A tyrosine on one helix of the target, a Knr4/Smi1-like domain-containing protein from an Acidobacteriota bacterium, marked the site considered here. Around it lay a glycine-rich loop, a hydrophobic loop and several charged side chains. All structures and binding outcomes described here were computed rather than measured.

Target sequence: MTANTRNFQPNASASRQALASLRAGLPKRLPERYMAFLGRANGGEGFIGERYVRLWRAEELIEVNRGYNVTEFSPNLFLIGTDGGGEAYAFDVSANDPTVFEVPFIGMPSDARAIADSFDSFVAALNIQTEQGQ

Starting minibinder of 82 residues: SEEEKGLKALEKVLKLLNELAKEVDEEKEKKGKKINKELRKKIVIIKIIKNMFKEAAREEGAFKRFVKDAEDFAEILEKILN

Folding the sequences together gives this model.
Amino acid sequence: MTANTRNFQPNASASRQALASLRAGLPKRLPERYMAFLGRANGGEGFIGERYVRLWRAEELIEVNRGYNVTEFSPNLFLIGTDGGGEAYAFDVSANDPTVFEVPFIGMPSDARAIADSFDSFVAALNIQTEQGQ
Amino acid sequence: SEEEKGLKALEKVLKLLNELAKEVDEEKEKKGKKINKELRKKIVIIKIIKNMFKEAAREEGAFKRFVKDAEDFAEILEKILN
């Protein structure tokens, strides 16, 4: 795991049991690239460039989504993190869509916008600011 | 300065949030077990903004983002209360 990307501190890998509990607790599948990420790095917190980013642990995901009543107000979204302010990061779980969305916490699902075609692209896009001069 | 304007807006957000929380508590006492969708929405909005304050208190980057958007949140809360 690359622990050196711009102060972002990945968590220890999610256990197989934590990942299994997450899969069992969801009515729909999450993108496999994101699930693989949780197995390697179980979310994390810090800065990617100048942006604060917090990606929640596998063990937190269902409770966080329940705590914000996401199923009630935005049944097609599943939140995976926050920018520390008014925006959440999410997948659209209504289809097999690996796209990562940014959506306002207040007013979702309105104004959701695609910011990456996949979770891997999302991580790469967050790192672009540190690759100046390449 | 823009920073002073953002900080004043953040103080307004906190004041309006406390007013909304009080309104919600009073509605919960009146309705007892029947918490409708509109009240649940207010409860979630309070939780969202409280968590933004918690993140802002812990992380400078989160604080800067919250300050930058503070006027927007004040407008949202004013609409909910009025």

The binder's second helix laid Val44, Ile48 and Met52 across a surface formed by target Tyr68, Phe105, Ile106 and the glycine-rich loop. Its third helix reached target Tyr52 and Asp83. Each step mutated the best binder so far, called the baseline.

In step 1, the K41D, E55L, E59P and I76M variant was predicted to have greatly reduced affinity. Binder Glu55 had formed a salt bridge with target Arg54 and a hydrogen bond with target Tyr52; leucine could make neither and rested on target Gly84. Binder position 41 left target Phe73, positions 59 and 76 lost steady contact, and the binder shifted. The lost polar pairing was one plausible cause.

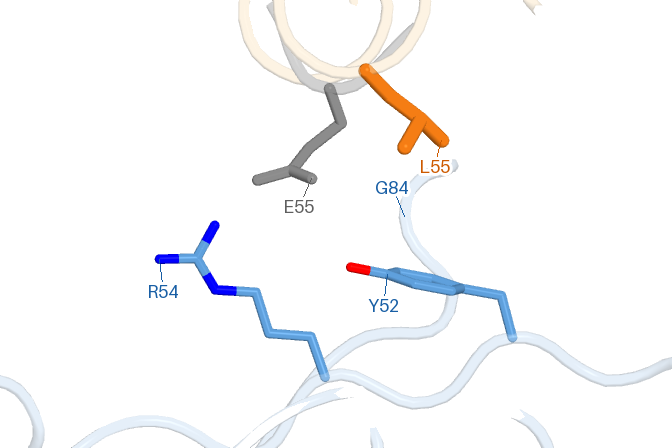
E55L beside target Tyr52, Arg54 and Gly84, with the old side chain gray, the new one orange and target residues blue. These views use one predicted model apiece and draw its polar contacts as dashes; the text counts only contacts that most of the models share.

With K37Q and I45L in place in step 2, the binder was predicted to fall far below the baseline. Binder Lys37 had leaned on target Phe73, and binder Ile45 on target Ile106. The variant could not be placed reliably, so no new contacts explained the cost of these modest mutations.

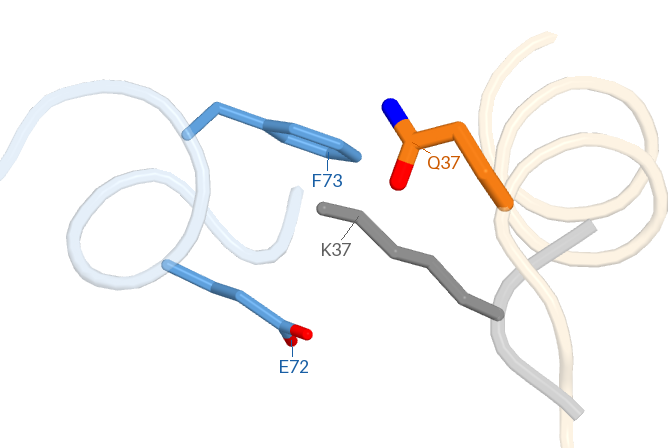
K37Q with target Glu72 and Phe73.

For step 3, I48T, N51K, G61Y and D72K, the prediction was improved binding. Where glycine had offered little, binder Tyr61 packed against target Arg6, Phe47 and Tyr52, a reasonable setting for an aromatic ring. Binder Lys51 traded a hydrogen bond to target Tyr68 for packing along Gly67 and Tyr68. The smaller binder Thr48 kept target Tyr68 and Phe105 but lost Ile106, while binder Lys72 made no lasting contact. No mutation could be credited alone, and all four entered the baseline.

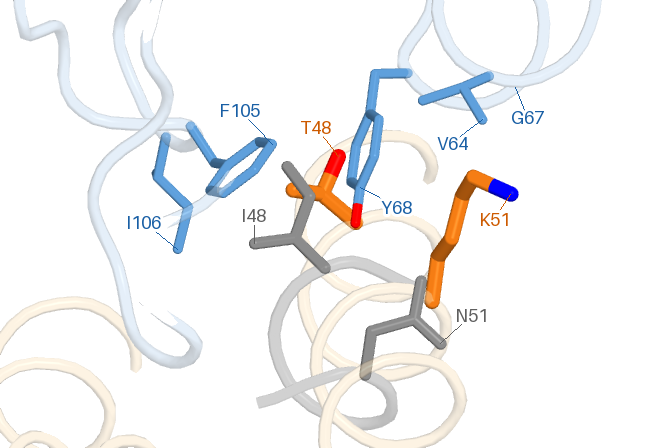
I48T and N51K among target Gly67, Tyr68, Phe105 and Ile106.

Step 4 combined V44T, T48V, Y61D and F66S, a strongly affinity-reducing change in the model. No dependable pose emerged. Aspartate replaced the ring lying on target Phe47 and Tyr52, and threonine put a hydroxyl where binder Val44 had met target Phe73. Either could have weakened nonpolar packing.

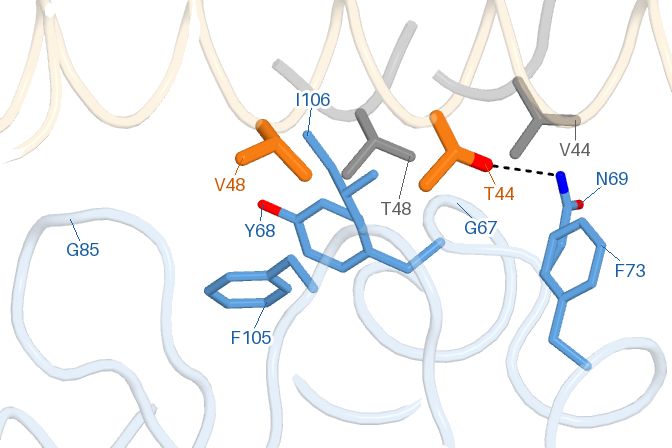
T48V and V44T near target Tyr68, Phe73, Phe105 and Ile106.

With N18D, R40Y, A56G and A57L in step 5, the binder was expected to outbind the baseline. Binder Arg40 had hydrogen-bonded to target Asn69 and paired with target Glu72. Tyrosine gave up the charge but both hydrogen-bonded to Glu72 and packed against it. The other mutated positions made little or no contact, although binder Thr48 now reached target Ile106 and binder Met52 reached target Gly86. The gain may therefore have involved better seating of the helix. All four mutations were kept.

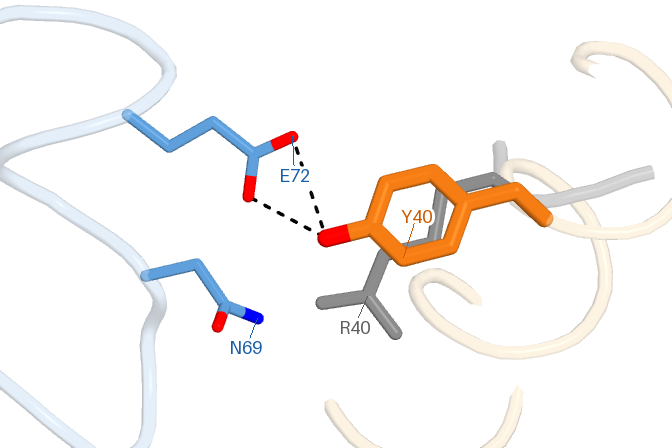
R40Y with target Asn69 and Glu72.

The prediction for step 6, G6I, K51N, E55D and D69K, was severely impaired binding. Binder Asp55 kept the salt bridge to target Arg54 but lost target Trp56 and Thr82, perhaps because it was one methylene shorter. Binder Asn51 only grazed target Tyr68, and the hydrogen bond from binder position 69 moved from the backbone of target Gly86 to Gly85 as the pose changed.

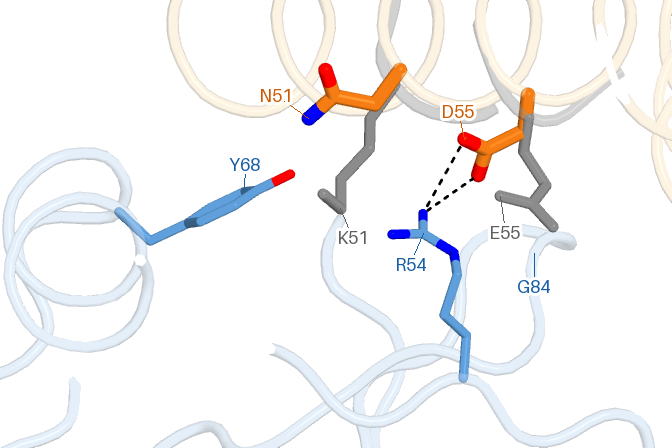
E55D and K51N near target Arg54, Tyr68 and Gly84, with the old binder laid onto the new pose.

In step 7, K5R with E59G was computed to enhance affinity. Binder position 5 had no steady contact before or after. Binder Glu59 had sat close to target Glu45, whereas glycine merely brushed target Arg54. Relief of repulsion between the carboxylates was a likely explanation, though a more flexible loop may also have helped. Both mutations joined the baseline.

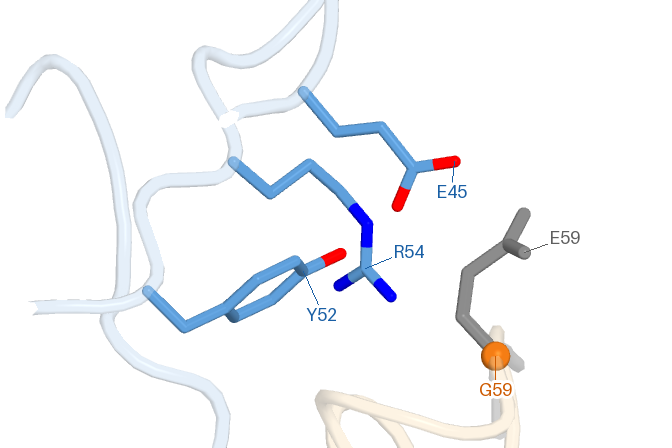
E59G near target Glu45, Tyr52 and Arg54.

Carrying I49V and E55S in step 8, the binder was predicted to underperform the baseline badly, and its placement became uncertain. Valine shortened a side chain that had touched target Ile106. Serine lacked the charge and reach with which binder Glu55 had engaged target Arg54, Trp56 and Thr82. The two effects could not be separated.

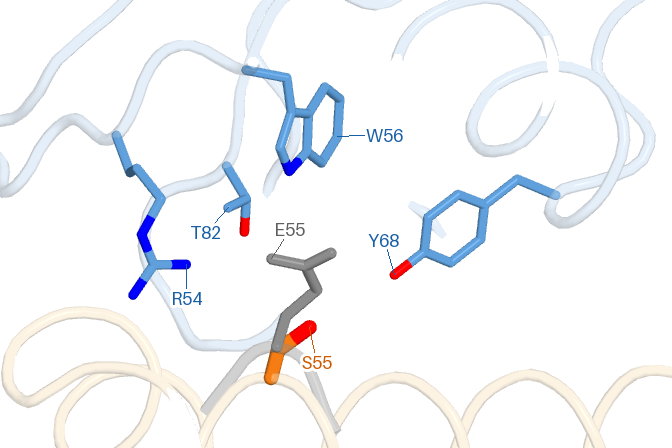
E55S near target Arg54, Trp56 and Thr82, with the variant laid onto the earlier pose.

Modelling of Y40F, R58K, A62V and R65I in step 9 indicated much weaker binding. Binder Phe40 still packed on target Glu72 but had no hydroxyl to bond with it. Binder Lys58 lost the salt bridge to target Glu60, and binder Ile65 the one to target Asp83. Added packing around target Tyr52, Phe73 and Gly84 apparently did not compensate.

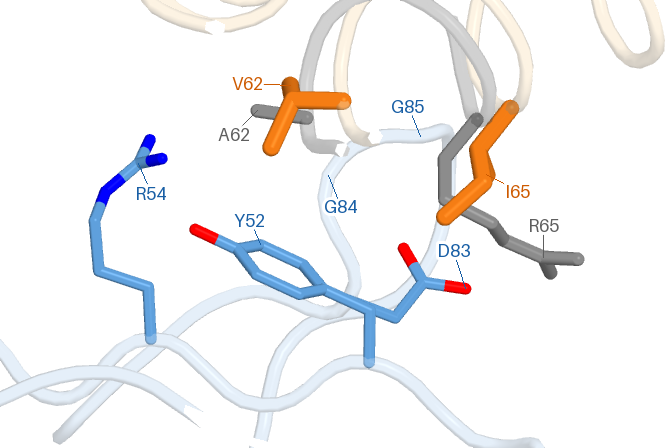
R65I and A62V beside target Tyr52, Asp83 and Gly84.

Step 10 paired R58K with D69T and sharply reduced predicted affinity. Lysine again missed target Glu60, and binder Thr69 packed on target Gly85 without the hydrogen bond to the Gly86 backbone. As in step 9, binder Glu55 also lost its hydrogen bond to target Trp56. This suggested that arginine's longer, forked side chain supported a polar network that charge alone could not.

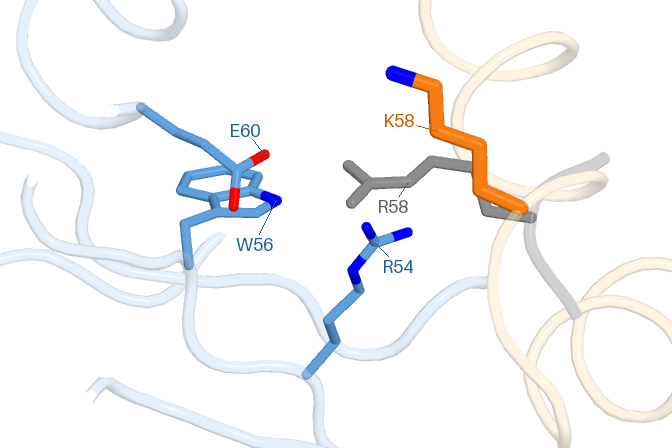
R58K with target Arg54, Trp56 and Glu60.

With Y61T and F66P in step 11, the modelled binder trailed the baseline by a wide margin. Binder Thr61 scarcely reached target Phe47 and Tyr52, where tyrosine had packed. Binder Phe66 had made only glancing contact, but proline there could have distorted the third helix, and neighbouring Arg65 stopped packing on target Asp83.

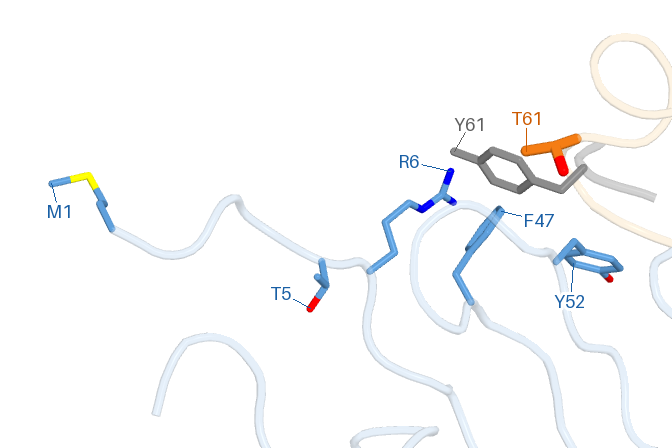
Y61T beside target Phe47 and Tyr52.

For E55I, Y61N, A62D and D69E in step 12, the calculation gave greatly impaired binding and no trustworthy pose. Isoleucine could not pair with target Arg54, and asparagine removed the ring from target Phe47 and Tyr52. Aspartate also placed a charge where binder Ala62 had rested on target Tyr52. Any of these might have contributed.

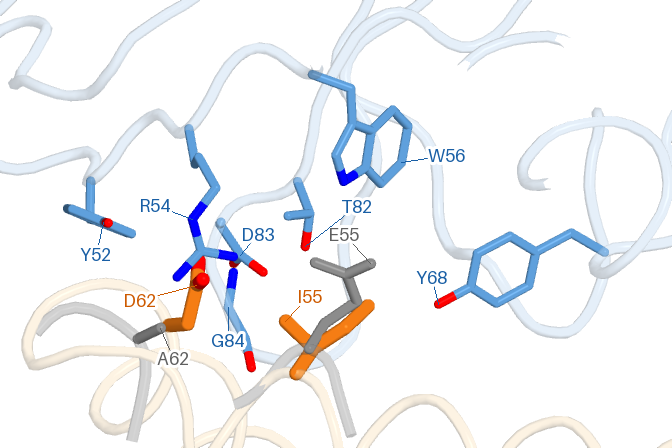
E55I and A62D near target Tyr52, Arg54 and Trp56, with the variant laid onto the earlier pose.

In step 13, the T48G, K51Y, E55W and K72E variant showed a large loss of predicted affinity. Glycine removed the side chain lying on target Tyr68, Phe105 and Ile106, and may have loosened the helix. Bulky rings replaced binder Lys51, which had lain along target Val64, Gly67 and Tyr68, and the salt-bridging Glu55. Without a reliable pose, their fit remained unknown.

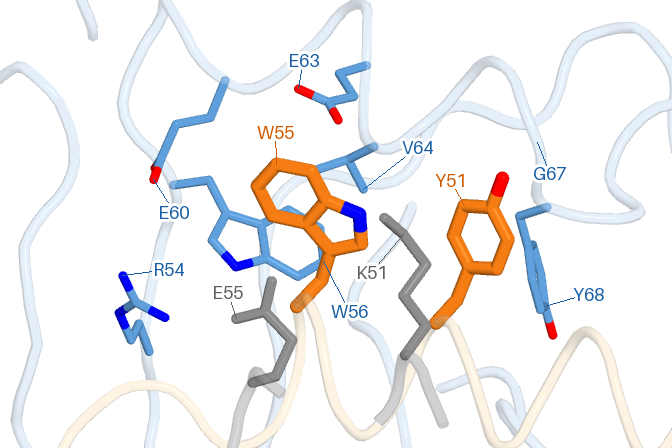
E55W and K51Y among target Arg54, Trp56, Val64 and Tyr68.

With V44N, K47Y, F73S and I76L in step 14, the binder was expected to fall far short of the baseline, and no convincing arrangement was found. Binder Val44 had covered target Phe73, while the binder's own Phe73 had covered target Gly85 and Gly86. Polar replacements probably suited those surfaces poorly. Binder Lys47, the hydrogen-bond partner of target Asn69, was gone as well.

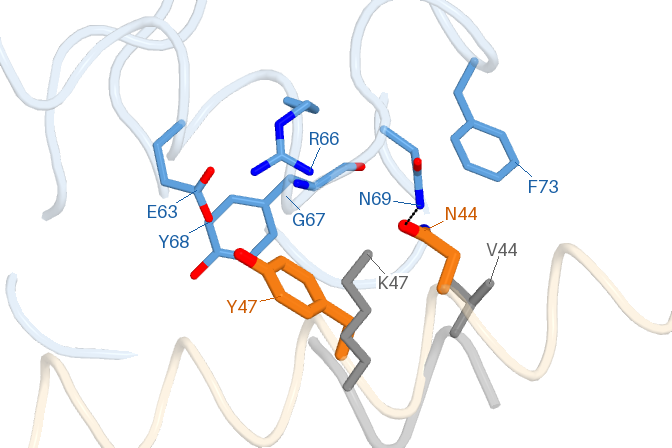
K47Y and V44N near target Gly67, Asn69 and Phe73.

The forecast for step 15, K51Y, A62N, F66M and D69K, was much poorer binding. In a shifted pose, binder Tyr51 left the target helix bearing Tyr68 for target Trp56, Thr82 and Gly84. Binder positions 62 and 69 nearly lost touch with the target. The new contacts seemingly came at the expense of the established fit.

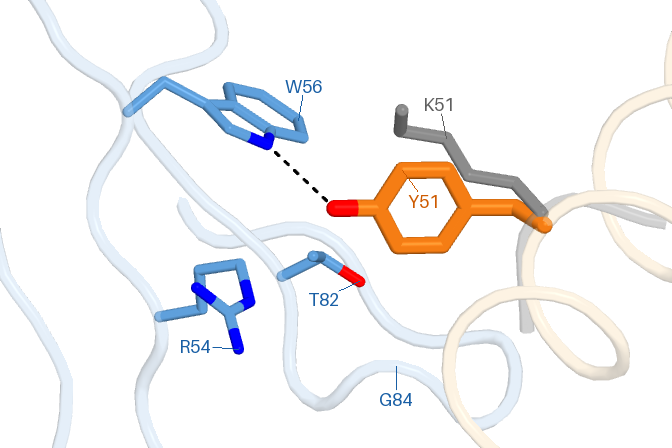
K51Y near target Trp56, Thr82 and Gly84, with the old binder laid onto the new pose.

Step 16, M52N with G59D, was predicted to reduce affinity. Binder Met52 had spanned target Tyr68, Gly86, Phe105 and Ile106. Asparagine hydrogen-bonded to target Tyr68 and the Gly85 backbone but packed only on Phe105. Binder Asp59 bonded to target Tyr52 and Arg54, yet restored a negative charge near target Glu45. The new polar bonds apparently did not offset the lost packing, the renewed repulsion, or both.

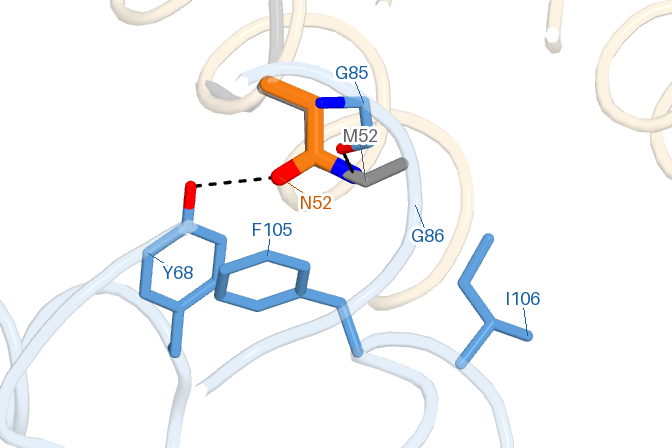
M52N among target Tyr68, Gly85, Gly86, Phe105 and Ile106.

With K47E, E55Y, R58N and A62L in step 17, the binder was computed to lag far behind the baseline, with no well-defined pose. The mutations removed the charges that had paired with target Arg54 and Glu60 and reversed the one beside target Asn69. Leucine may also have crowded target Tyr52, where alanine had fitted.

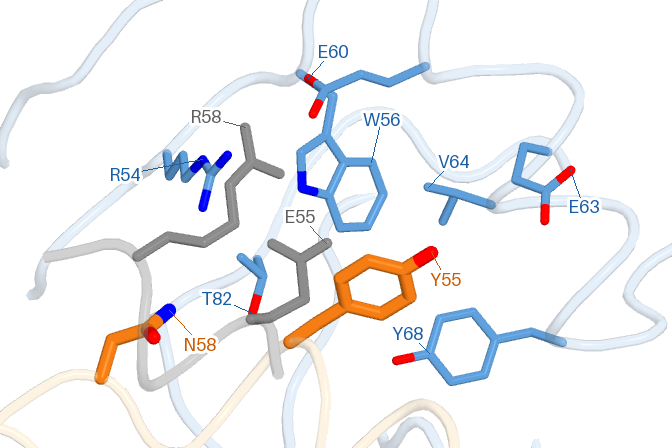
E55Y and R58N near target Arg54, Trp56 and Glu60.

For E60P, Y61E, A62N and D69K in step 18, the model returned heavily impaired binding. Binder Glu61 left target Phe47 and Tyr52, and binder Asn62 only skimmed the surface. Binder Pro60, like the glutamate before it, made no steady contact. Binder Lys69 exchanged the hydrogen bond to target Gly86 for a salt bridge with target Glu87, evidently too little to rescue the combination.

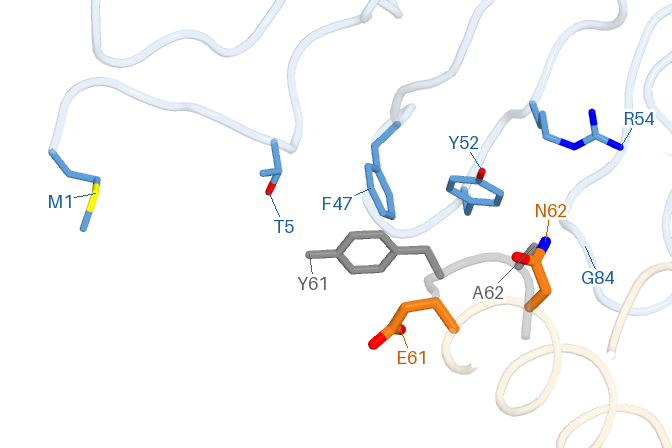
Y61E and A62N beside target Phe47, Tyr52 and Gly84.

The best design overall was the baseline reached in step 7, which carried K5R, N18D, R40Y, I48T, N51K, A56G, A57L, E59G, G61Y and D72K. It was predicted to bind far better than the starting design, and its interface was modelled with confidence.

Final sequence: SEEERGLKALEKVLKLLDELAKEVDEEKEKKGKKINKELYKKIVIIKTIKKMFKEGLRGEYAFKRFVKDAEKFAEILEKILN

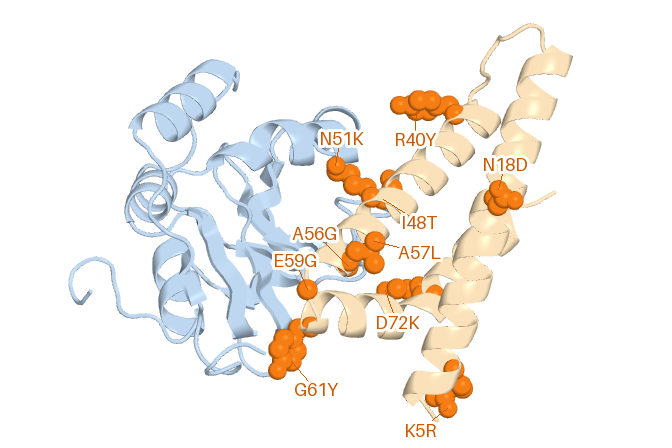
The final complex, with the target pale blue, the binder pale orange and side chains that differ from the start as orange spheres.

The predictions favored a binder with a largely nonpolar centre. The long, flexible binder Met52 and the compact Thr48 covered target Tyr68, Phe105 and Ile106, with binder Ile49 and Ile76 adding to the packing on Ile106. Binder Val44 and Lys51 lay against target Phe73 and Tyr68, respectively. Aromatic binder residues occupied the flanks: Tyr61 on target Phe47 and Tyr52, with the small Ala62 beside it, Tyr40 on target Glu72, and Phe73 over the target's glycine-rich loop.

They also favored polar side chains of matching charge and reach. Binder Glu55, Arg58 and Arg65 paired with target Arg54, Glu60 and Asp83, respectively, while binder Lys47 hydrogen-bonded to target Asn69 and binder Asp69 to the target Gly86 backbone. Predicted binding fell in every variant that replaced binder Glu55, Arg58, Tyr61, Ala62 or Asp69, even conservatively. Other binder features to avoid were polar residues at positions 44 and 52, an acid at position 59, and proline within the third helix. Because every step combined mutations, these preferences remained inferences about the individual positions.